# An antibody Fv against a bacterial 2Fe-2S ferredoxin-type protein

## The starting design

The starting design is an antibody Fv that sits on loops and short helices of a bacterial 2Fe-2S ferredoxin-type domain-containing protein, using its three VH binding loops (CDR-H1 to H3) and the first VL loop (CDR-L1).

Starting design: VH: QVQLVQSGAEVKKPGASVKVSCKGSGYFSTRFAIHWVRQAPGQRLEWIGEILTKNLETKYNQKFKGRVTLTVDISASTAYMELSSLRSEDTAVYYCARWSLYPTVDDERGIWGQGTLVTVSS VL: DVVMTQSPLSLPVTPGEPASISCRSSQSLLDRYGWTPLNWYLQKPGQSPQLLIYGASIRASGVPDRFSGSGSGTDFTLKISRVEAEDVGVYYCMQDLKDPYTFGQGTKVEIK

Target: MPSVNFHAADGSVETIEIEVGDSVMRGARDNMVEGIEADCGGVCACATCHIYIAPDWLERVGPAGADESEMLDCVNDPRPNSRLSCQIAMTDDLEGLTVFLPESQR

Computed backbone of the complex, before any changes:
Amino acid sequence: MPSVNFHAADGSVETIEIEVGDSVMRGARDNMVEGIEADCGGVCACATCHIYIAPDWLERVGPAGADESEMLDCVNDPRPNSRLSCQIAMTDDLEGLTVFLPESQR
Amino acid sequence: QVQLVQSGAEVKKPGASVKVSCKGSGYFSTRFAIHWVRQAPGQRLEWIGEILTKNLETKYNQKFKGRVTLTVDISASTAYMELSSLRSEDTAVYYCARWSLYPTVDDERGIWGQGTLVTVSS
Amino acid sequence: DVVMTQSPLSLPVTPGEPASISCRSSQSLLDRYGWTPLNWYLQKPGQSPQLLIYGASIRASGVPDRFSGSGSGTDFTLKISRVEAEDVGVYYCMQDLKDPYTFGQGTKVEIK
Repeated sequence: MPSVNFHAADGSVETIEIEVGDSVMRGARDNMVEGIEADCGGVCACATCHIYIAPDWLERVGPAGADESEMLDCVNDPRPNSRLSCQIAMTDDLEGLTVFLPESQR
Repeated sequence: QVQLVQSGAEVKKPGASVKVSCKGSGYFSTRFAIHWVRQAPGQRLEWIGEILTKNLETKYNQKFKGRVTLTVDISASTAYMELSSLRSEDTAVYYCARWSLYPTVDDERGIWGQGTLVTVSS
Repeated sequence: DVVMTQSPLSLPVTPGEPASISCRSSQSLLDRYGWTPLNWYLQKPGQSPQLLIYGASIRASGVPDRFSGSGSGTDFTLKISRVEAEDVGVYYCMQDLKDPYTFGQGTKVEIK
């Protein structure tokens, strides 16, 4: 199973294995990663799965689609490397993916 | 495809105000900031401020605070910069630019207007 | 204010040869989420600035791959692997991390 490195706001790092086809958000929730609430699939509610993609990974992860870009209007502190973790499906090409968790989702 | 077209050159006296317009050829979506930047002769580019299309919230370079007002008319797809109490050192080319706020096609960060020369002379 | 310092300020080049422009910031430009808001612009003669590089190293859409950006923290470099005649103009680095956003002095690239 490919792994994802979650950098928490306090500087700690958790490495979680996530099954191919599962979202980064689902893998994080199933492994109790703090900082992703992910309450539902609605526009503003999906804003609680906000993460930042480490720049070396941006090309492989790819850009947000139009629907996700609209949902990103609701996140705290957006950056050009912001994504919604529920919109990123794991693949073998994402082995070692590095992401940063925001200080707050709200 | 998207273009920003600015209003024409202005000649002003010290103490006057100027209002420069910046019209977009497309709809202003909620994911952009409209920035204003100027370039005085022989000087580097200088950021004046930004206005967010989402909520019209503004941020101003403190150097211009109290003299600059940024606005957007969403229905006209037009941004405006008004600079008051003009001085000779305000003589510059004034640019508007549209920057993407979050991850999108990166060519959208490079959309600049053609510039508007404002000359302040007595 | 974050001071952006470019070198050289003037860079005469021969077509087909490499060129390199340095930009240094008075403060680190790495944000807490791994982003480095360091941008490179080219202002060709008589034109508005156009974006070449953002995030220190990411090429904007439509920019030829002979342009590359690198660096982190306070030291950044724009490289042109093989200069072409259309690359003449003034190159600016710019930071949009700290208010006010600031530009370097510019580097004038011209054919010698």

Numbering is sequential along each chain. Binder residues are marked VH or VL, and all others belong to the target.

VH T30 and VH Y102 hydrogen-bond to D73, and VH K54 bonds to the D73 backbone. VH Y102 also lies against S69 and L72, while VH P103 rests on P80. VL D31 forms a salt bridge with R79, and VL R32 pairs with D77 and E103, although it sits near the like charge of R79. The rings of VL Y33 and VL W35 cover neighbouring surface.

Every structure here, and every gain, loss or lack of change, is estimated by computation rather than measured. Each variant is made from, and compared with, the best design so far, called the incumbent.

## CDR-H3 and the surface around P63 and P80

Q: VH T104 only grazes S69. What comes of swapping T to S at position 104?

A: The swap is predicted to be harmless, with no gain, so the incumbent stays. Serine brushes P63, A64 and S69. It keeps the hydroxyl, and the missing methyl group probably contributes little.

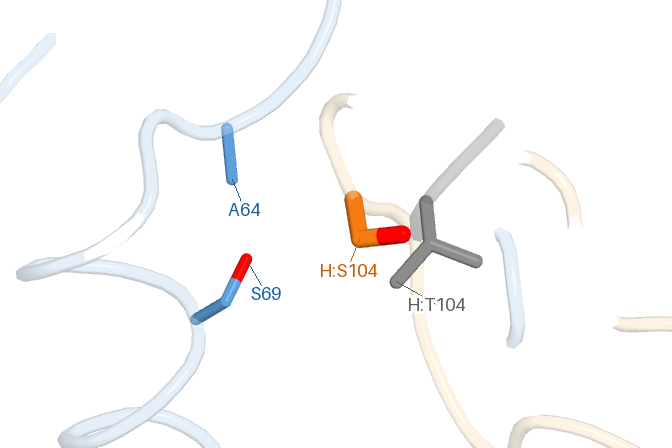
T to S at VH position 104 beside A64 and S69, with the old side chain gray, the new one orange and target residues blue. Only one of the repeated predictions is pictured each time, with dashes for its possible hydrogen bonds; a bond that most other predictions lack is treated as absent in the text.

Q: VH P103 rests on P80. How does P to F at position 103 fare?

A: This is predicted to be neutral and is not kept. Phenylalanine lies against G62 and P63, and its backbone hydrogen-bonds to those of A64 and P80. Losing the packing on P80 may offset these additions.

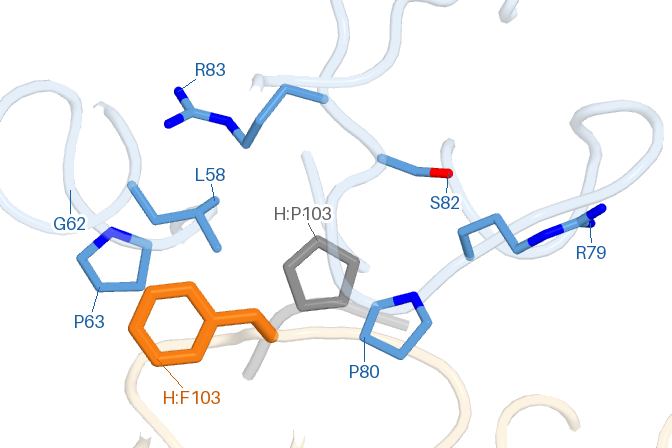
P to F at VH position 103, among G62, P63 and P80.

Q: VH V105 has no lasting contact with the target. What does V to E at position 105 do?

A: No real change is predicted, and valine stays. Glutamate reaches P63 and G65 but finds no partner for its charge, which may be why it adds little.

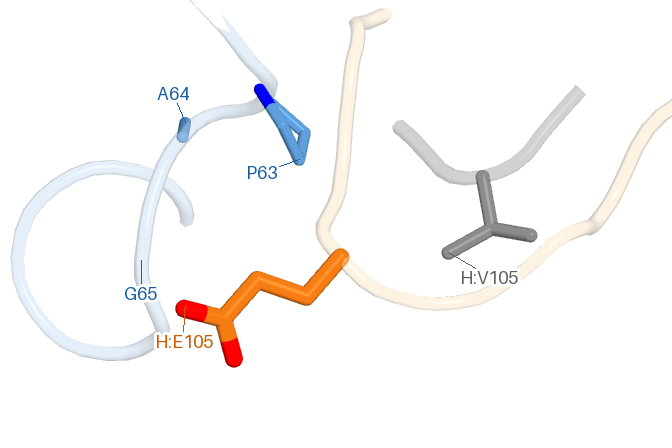
V to E at VH position 105 near P63, A64 and G65, with the old binder laid onto the new pose.

Q: What if the proline on P80 is replaced differently, with P to I at VH position 103?

A: The swap is predicted to be helpful, and the variant becomes the incumbent. Isoleucine stays against P80 and adds a backbone hydrogen bond to it. Unlike proline, it has an amide hydrogen to donate. Phenylalanine bonds there too, so the advantage may lie in making the bond while keeping the packing.

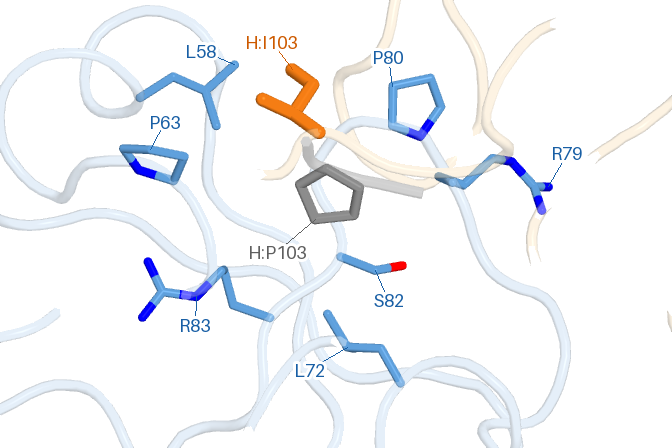
P to I at VH position 103, among L58, P63, L72 and P80.

## The surfaces around D73, P78 and P55

Q: VH Y102 bonds to D73 and the S69 backbone while touching L72 and P80. VL Y33 lies against Y52, R79, F100 and P102 and bonds to N81 and E103. What follows from Y to V at VH position 102 with Y to W at VL position 33?

A: The pair is predicted to be harmful and is dropped. Valine touches only S82, and tryptophan loses P102. The hydrogen bonds of both tyrosines disappear, as does the salt bridge from VL R32 to D77. Either swap could be responsible.

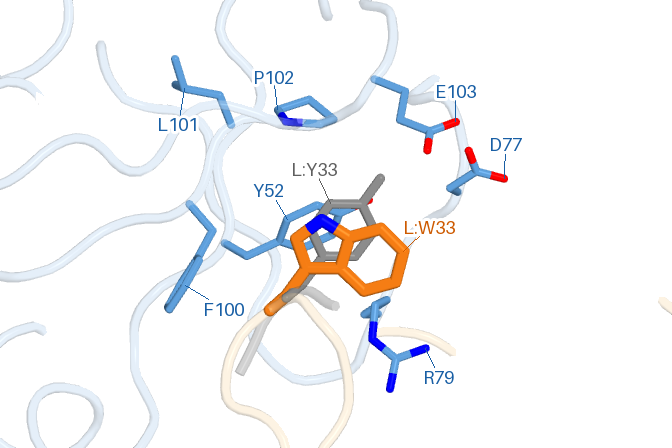
Y to W at VL position 33, among Y52, R79, F100 and P102.

Q: VH R109 leans on P80. How does R to Y at position 109 compare?

A: It is computed to be harmless but is not adopted. Tyrosine only skims P80, and VH K54 loses its bond to D73, suggesting that neither contact is decisive.

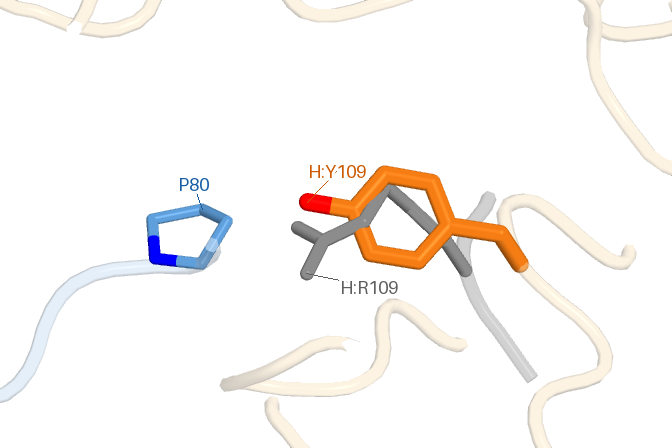
R to Y at VH position 109, beside P80.

Q: VH T30 touches and bonds to D73, and VH K54 bonds to the D73 backbone. What about T to A at position 30 with K to R at position 54?

A: Together they are predicted to be helpful, and both enter the incumbent. Alanine still touches D73, while arginine bonds to the V75 backbone and lies on P78. VH L101 also settles on P78, and VL W35 on P55 and L58. Arginine's broad, flat tip may suit this loop, though neither swap is tested alone.

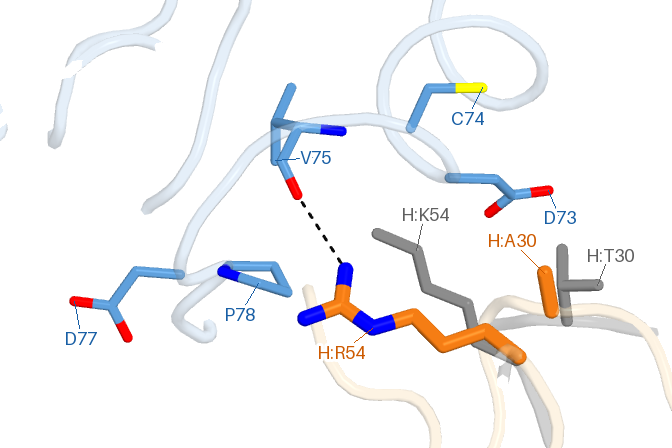
K to R at VH position 54 and T to A at VH position 30, near D73, V75 and P78.

Q: VH Y102 bonds to S69 and D73, and VL G34 scarcely reaches P55 and F100. What happens with Y to F at VH position 102 and G to P at VL position 34?

A: A harmful effect is predicted, so neither is kept. Proline sits against P55 and F100. Phenylalanine touches L72, D73, P78 and S82 but makes neither hydrogen bond, and VH R54 and VH L101 come away from P78. The missing hydroxyl is a plausible cause, though the proline may contribute.

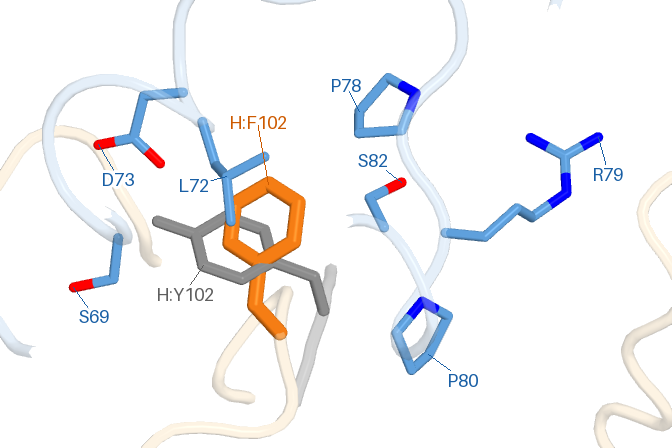
Y to F at VH position 102, among S69, L72, D73 and P78.

Q: VH L101 sits on P78. What is the effect of L to W at position 101?

A: The swap is predicted to be harmful, and leucine stays. Tryptophan still meets P78, and VH I103 gains a backbone bond to A64, but VH R54 loses P78 and VL W35 loses P55. The bulky ring probably disturbs the surrounding fit.

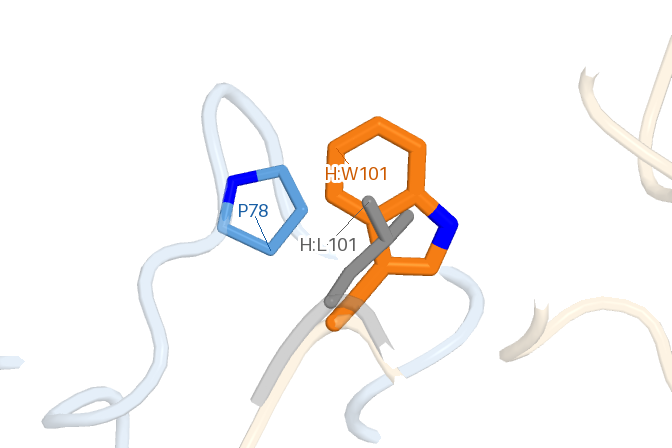
L to W at VH position 101, beside P78.

Q: VH G110 has no regular target contact, and VL I58 just brushes L58. How do G to E at VH position 110 and I to F at VL position 58 fare?

A: This variant is predicted to be helpful and takes over as incumbent. Phenylalanine covers P55 and L58, a nonpolar patch suited to a ring, although VL R32 stops packing against E103. The new packing is the likelier reason, but the glutamate, which stays clear of the target, could act indirectly.

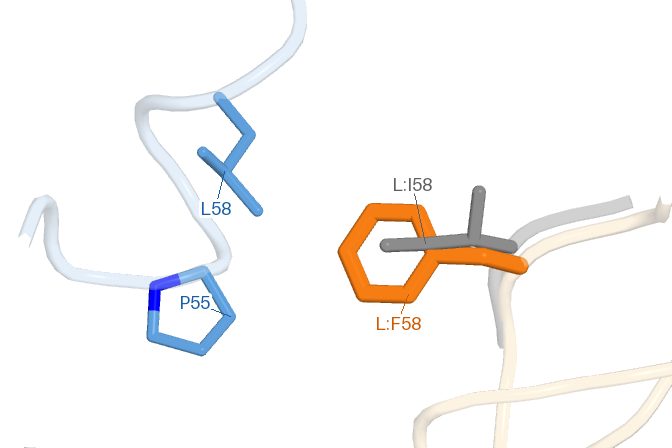
I to F at VL position 58, beside P55 and L58.

Q: VL Y33 touches Y52, R79, F100 and P102 and bonds to N81 and E103. What does Y to H at position 33 bring?

A: The prediction is that it is harmful, so tyrosine remains. Histidine keeps Y52, F100 and the backbone bond to N81, but loses R79, P102 and the bond to E103. Its smaller ring seems unable to span the site.

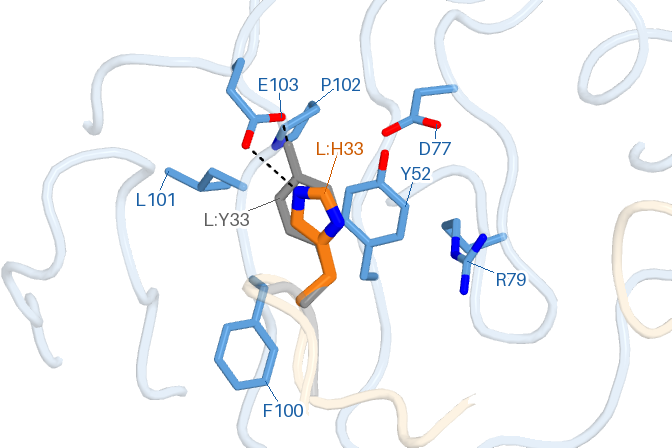
Y to H at VL position 33, among Y52, R79, F100 and E103.

## CDR-H3 and its neighbouring VH loops

Q: VH A30 touches D73, and VH V105 now rests on P63 with a backbone bond to A64. What comes of A to P at position 30 with V to E at position 105?

A: The pair is predicted to be harmless, leaving the incumbent in place. Both positions keep their contacts, and glutamate adds G65. Proline apparently serves about as well as alanine beside D73.

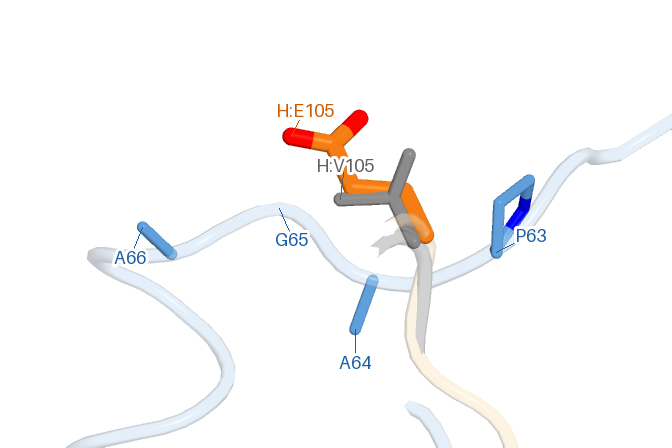
V to E at VH position 105, near P63, A64, G65 and A66.

Q: With valine on P63 and bonded to A64, what does V to E at VH position 105 do alone?

A: Its predicted effect is neutral, and it is not kept. Glutamate makes the same contacts. The bond uses only backbone atoms, which may explain the tolerance.

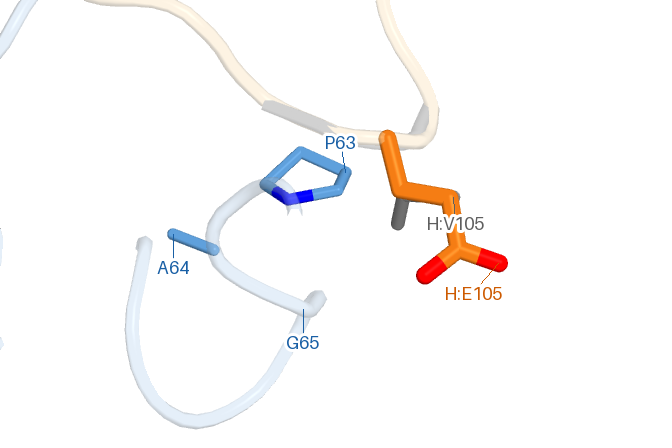
V to E at VH position 105, beside P63, A64 and G65.

Q: VH L101 lies against P78. How does L to V at position 101 turn out?

A: It is predicted to be very harmful and is discarded. Valine only grazes P78, R79 and P80. VH Y102 trades its bonds to S69 and D73 for one to the L72 backbone and contact with P78 and S82. Since tryptophan also does worse, leucine's size seems to suit this spot, perhaps bracing the tyrosine.

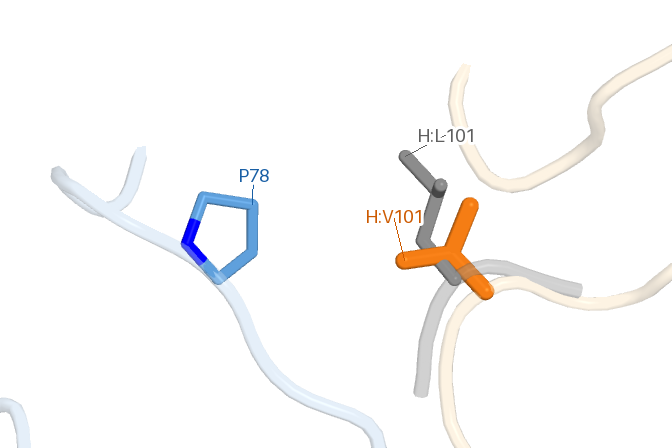
L to V at VH position 101, beside P78.

Q: VH D106 makes only glancing contact with A66. What follows from D to L at position 106?

A: A strongly harmful effect is predicted, so aspartate stays. Leucine reaches P63, but VH L101 leaves P78 and VH Y102 shifts from S69 toward P78 and S82. Aspartate may support the loop's shape, a role its own target contacts do not reveal.

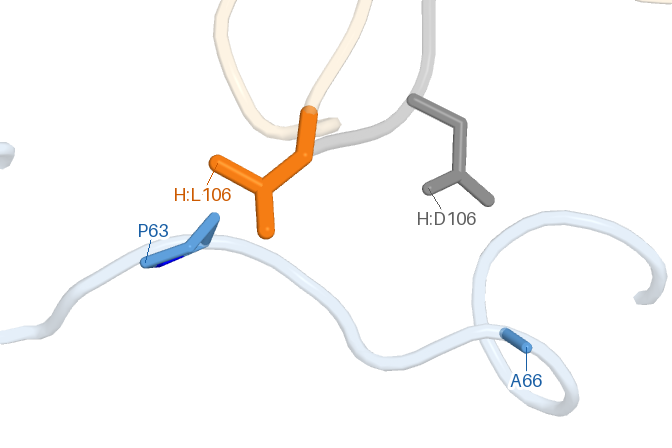
D to L at VH position 106, near P63 and A66.

Q: VH L101 rests on P78, and VH D106 skims A66. What about L to Y at position 101 with D to E at position 106?

A: This combination is predicted to be very harmful and is set aside. The new tyrosine bonds to the P78 backbone and touches R79, and glutamate meets P63. Yet VH Y102 loses its bonds to S69 and D73, which may outweigh those gains. The effects of the two swaps cannot be separated.

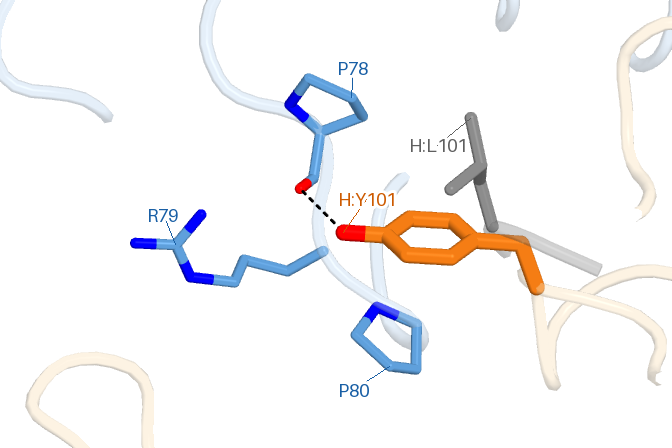
L to Y at VH position 101, beside P78, R79 and P80.

Q: VH T53 makes no consistent target contact, while VH V105 meets P63 and A64. How do T to V at position 53 and V to E at position 105 compare with the incumbent?

A: They are predicted to be harmless, and the incumbent stands. The new valine stays off the target, and glutamate adds only G65, so the interface probably changes too little to matter.

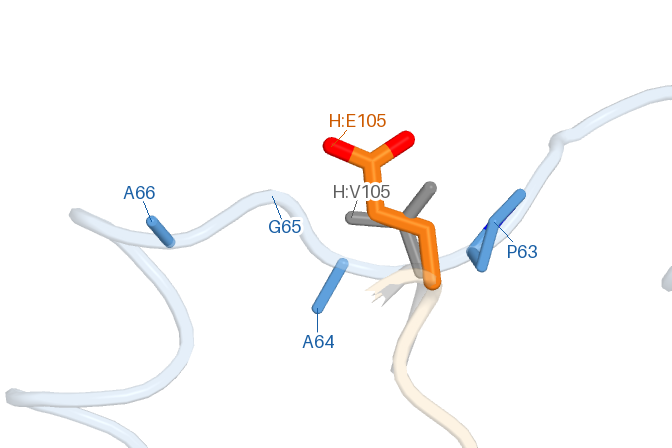
V to E at VH position 105, alongside P63, A64, G65 and A66.

## The whole interface

The best design carries T to A at position 30, K to R at 54, P to I at 103 and G to E at 110 in VH, plus I to F at 58 in VL. It is predicted to be far better than the start, and its interface is modelled with confidence.

Final design: VH: QVQLVQSGAEVKKPGASVKVSCKGSGYFSARFAIHWVRQAPGQRLEWIGEILTRNLETKYNQKFKGRVTLTVDISASTAYMELSSLRSEDTAVYYCARWSLYITVDDEREIWGQGTLVTVSS VL: DVVMTQSPLSLPVTPGEPASISCRSSQSLLDRYGWTPLNWYLQKPGQSPQLLIYGASFRASGVPDRFSGSGSGTDFTLKISRVEAEDVGVYYCMQDLKDPYTFGQGTKVEIK

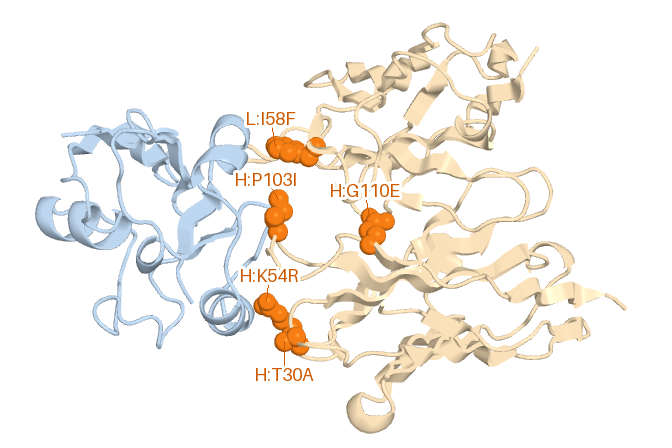
The final complex, with the target pale blue, the binder pale orange and side chains that differ from the start as orange spheres.

The predictions favor a closely fitted CDR-H3: leucine at VH 101 on P78, tyrosine at VH 102 bonding to S69 and D73, and isoleucine at VH 103 combining packing with a backbone bond to P80. Around it they favor complementary charges, with VH R31 on D73, VL D31 on R79 and VL R32 on E103, while VH R54 bonds to the backbones of D73 and V75. Aromatic rings carry the VL side, with tyrosine at VL 33 reaching from Y52 to E103, and VL W35 and VL F58 covering P55 and L58.

VH positions 104, 105 and 109 tolerate the swaps tried. The predictions argue against resizing VH L101, putting leucine in place of VH D106 or replacing VL Y33. Every variant that replaces VH Y102 or draws it away from S69 fares worse, even when it gains contacts elsewhere.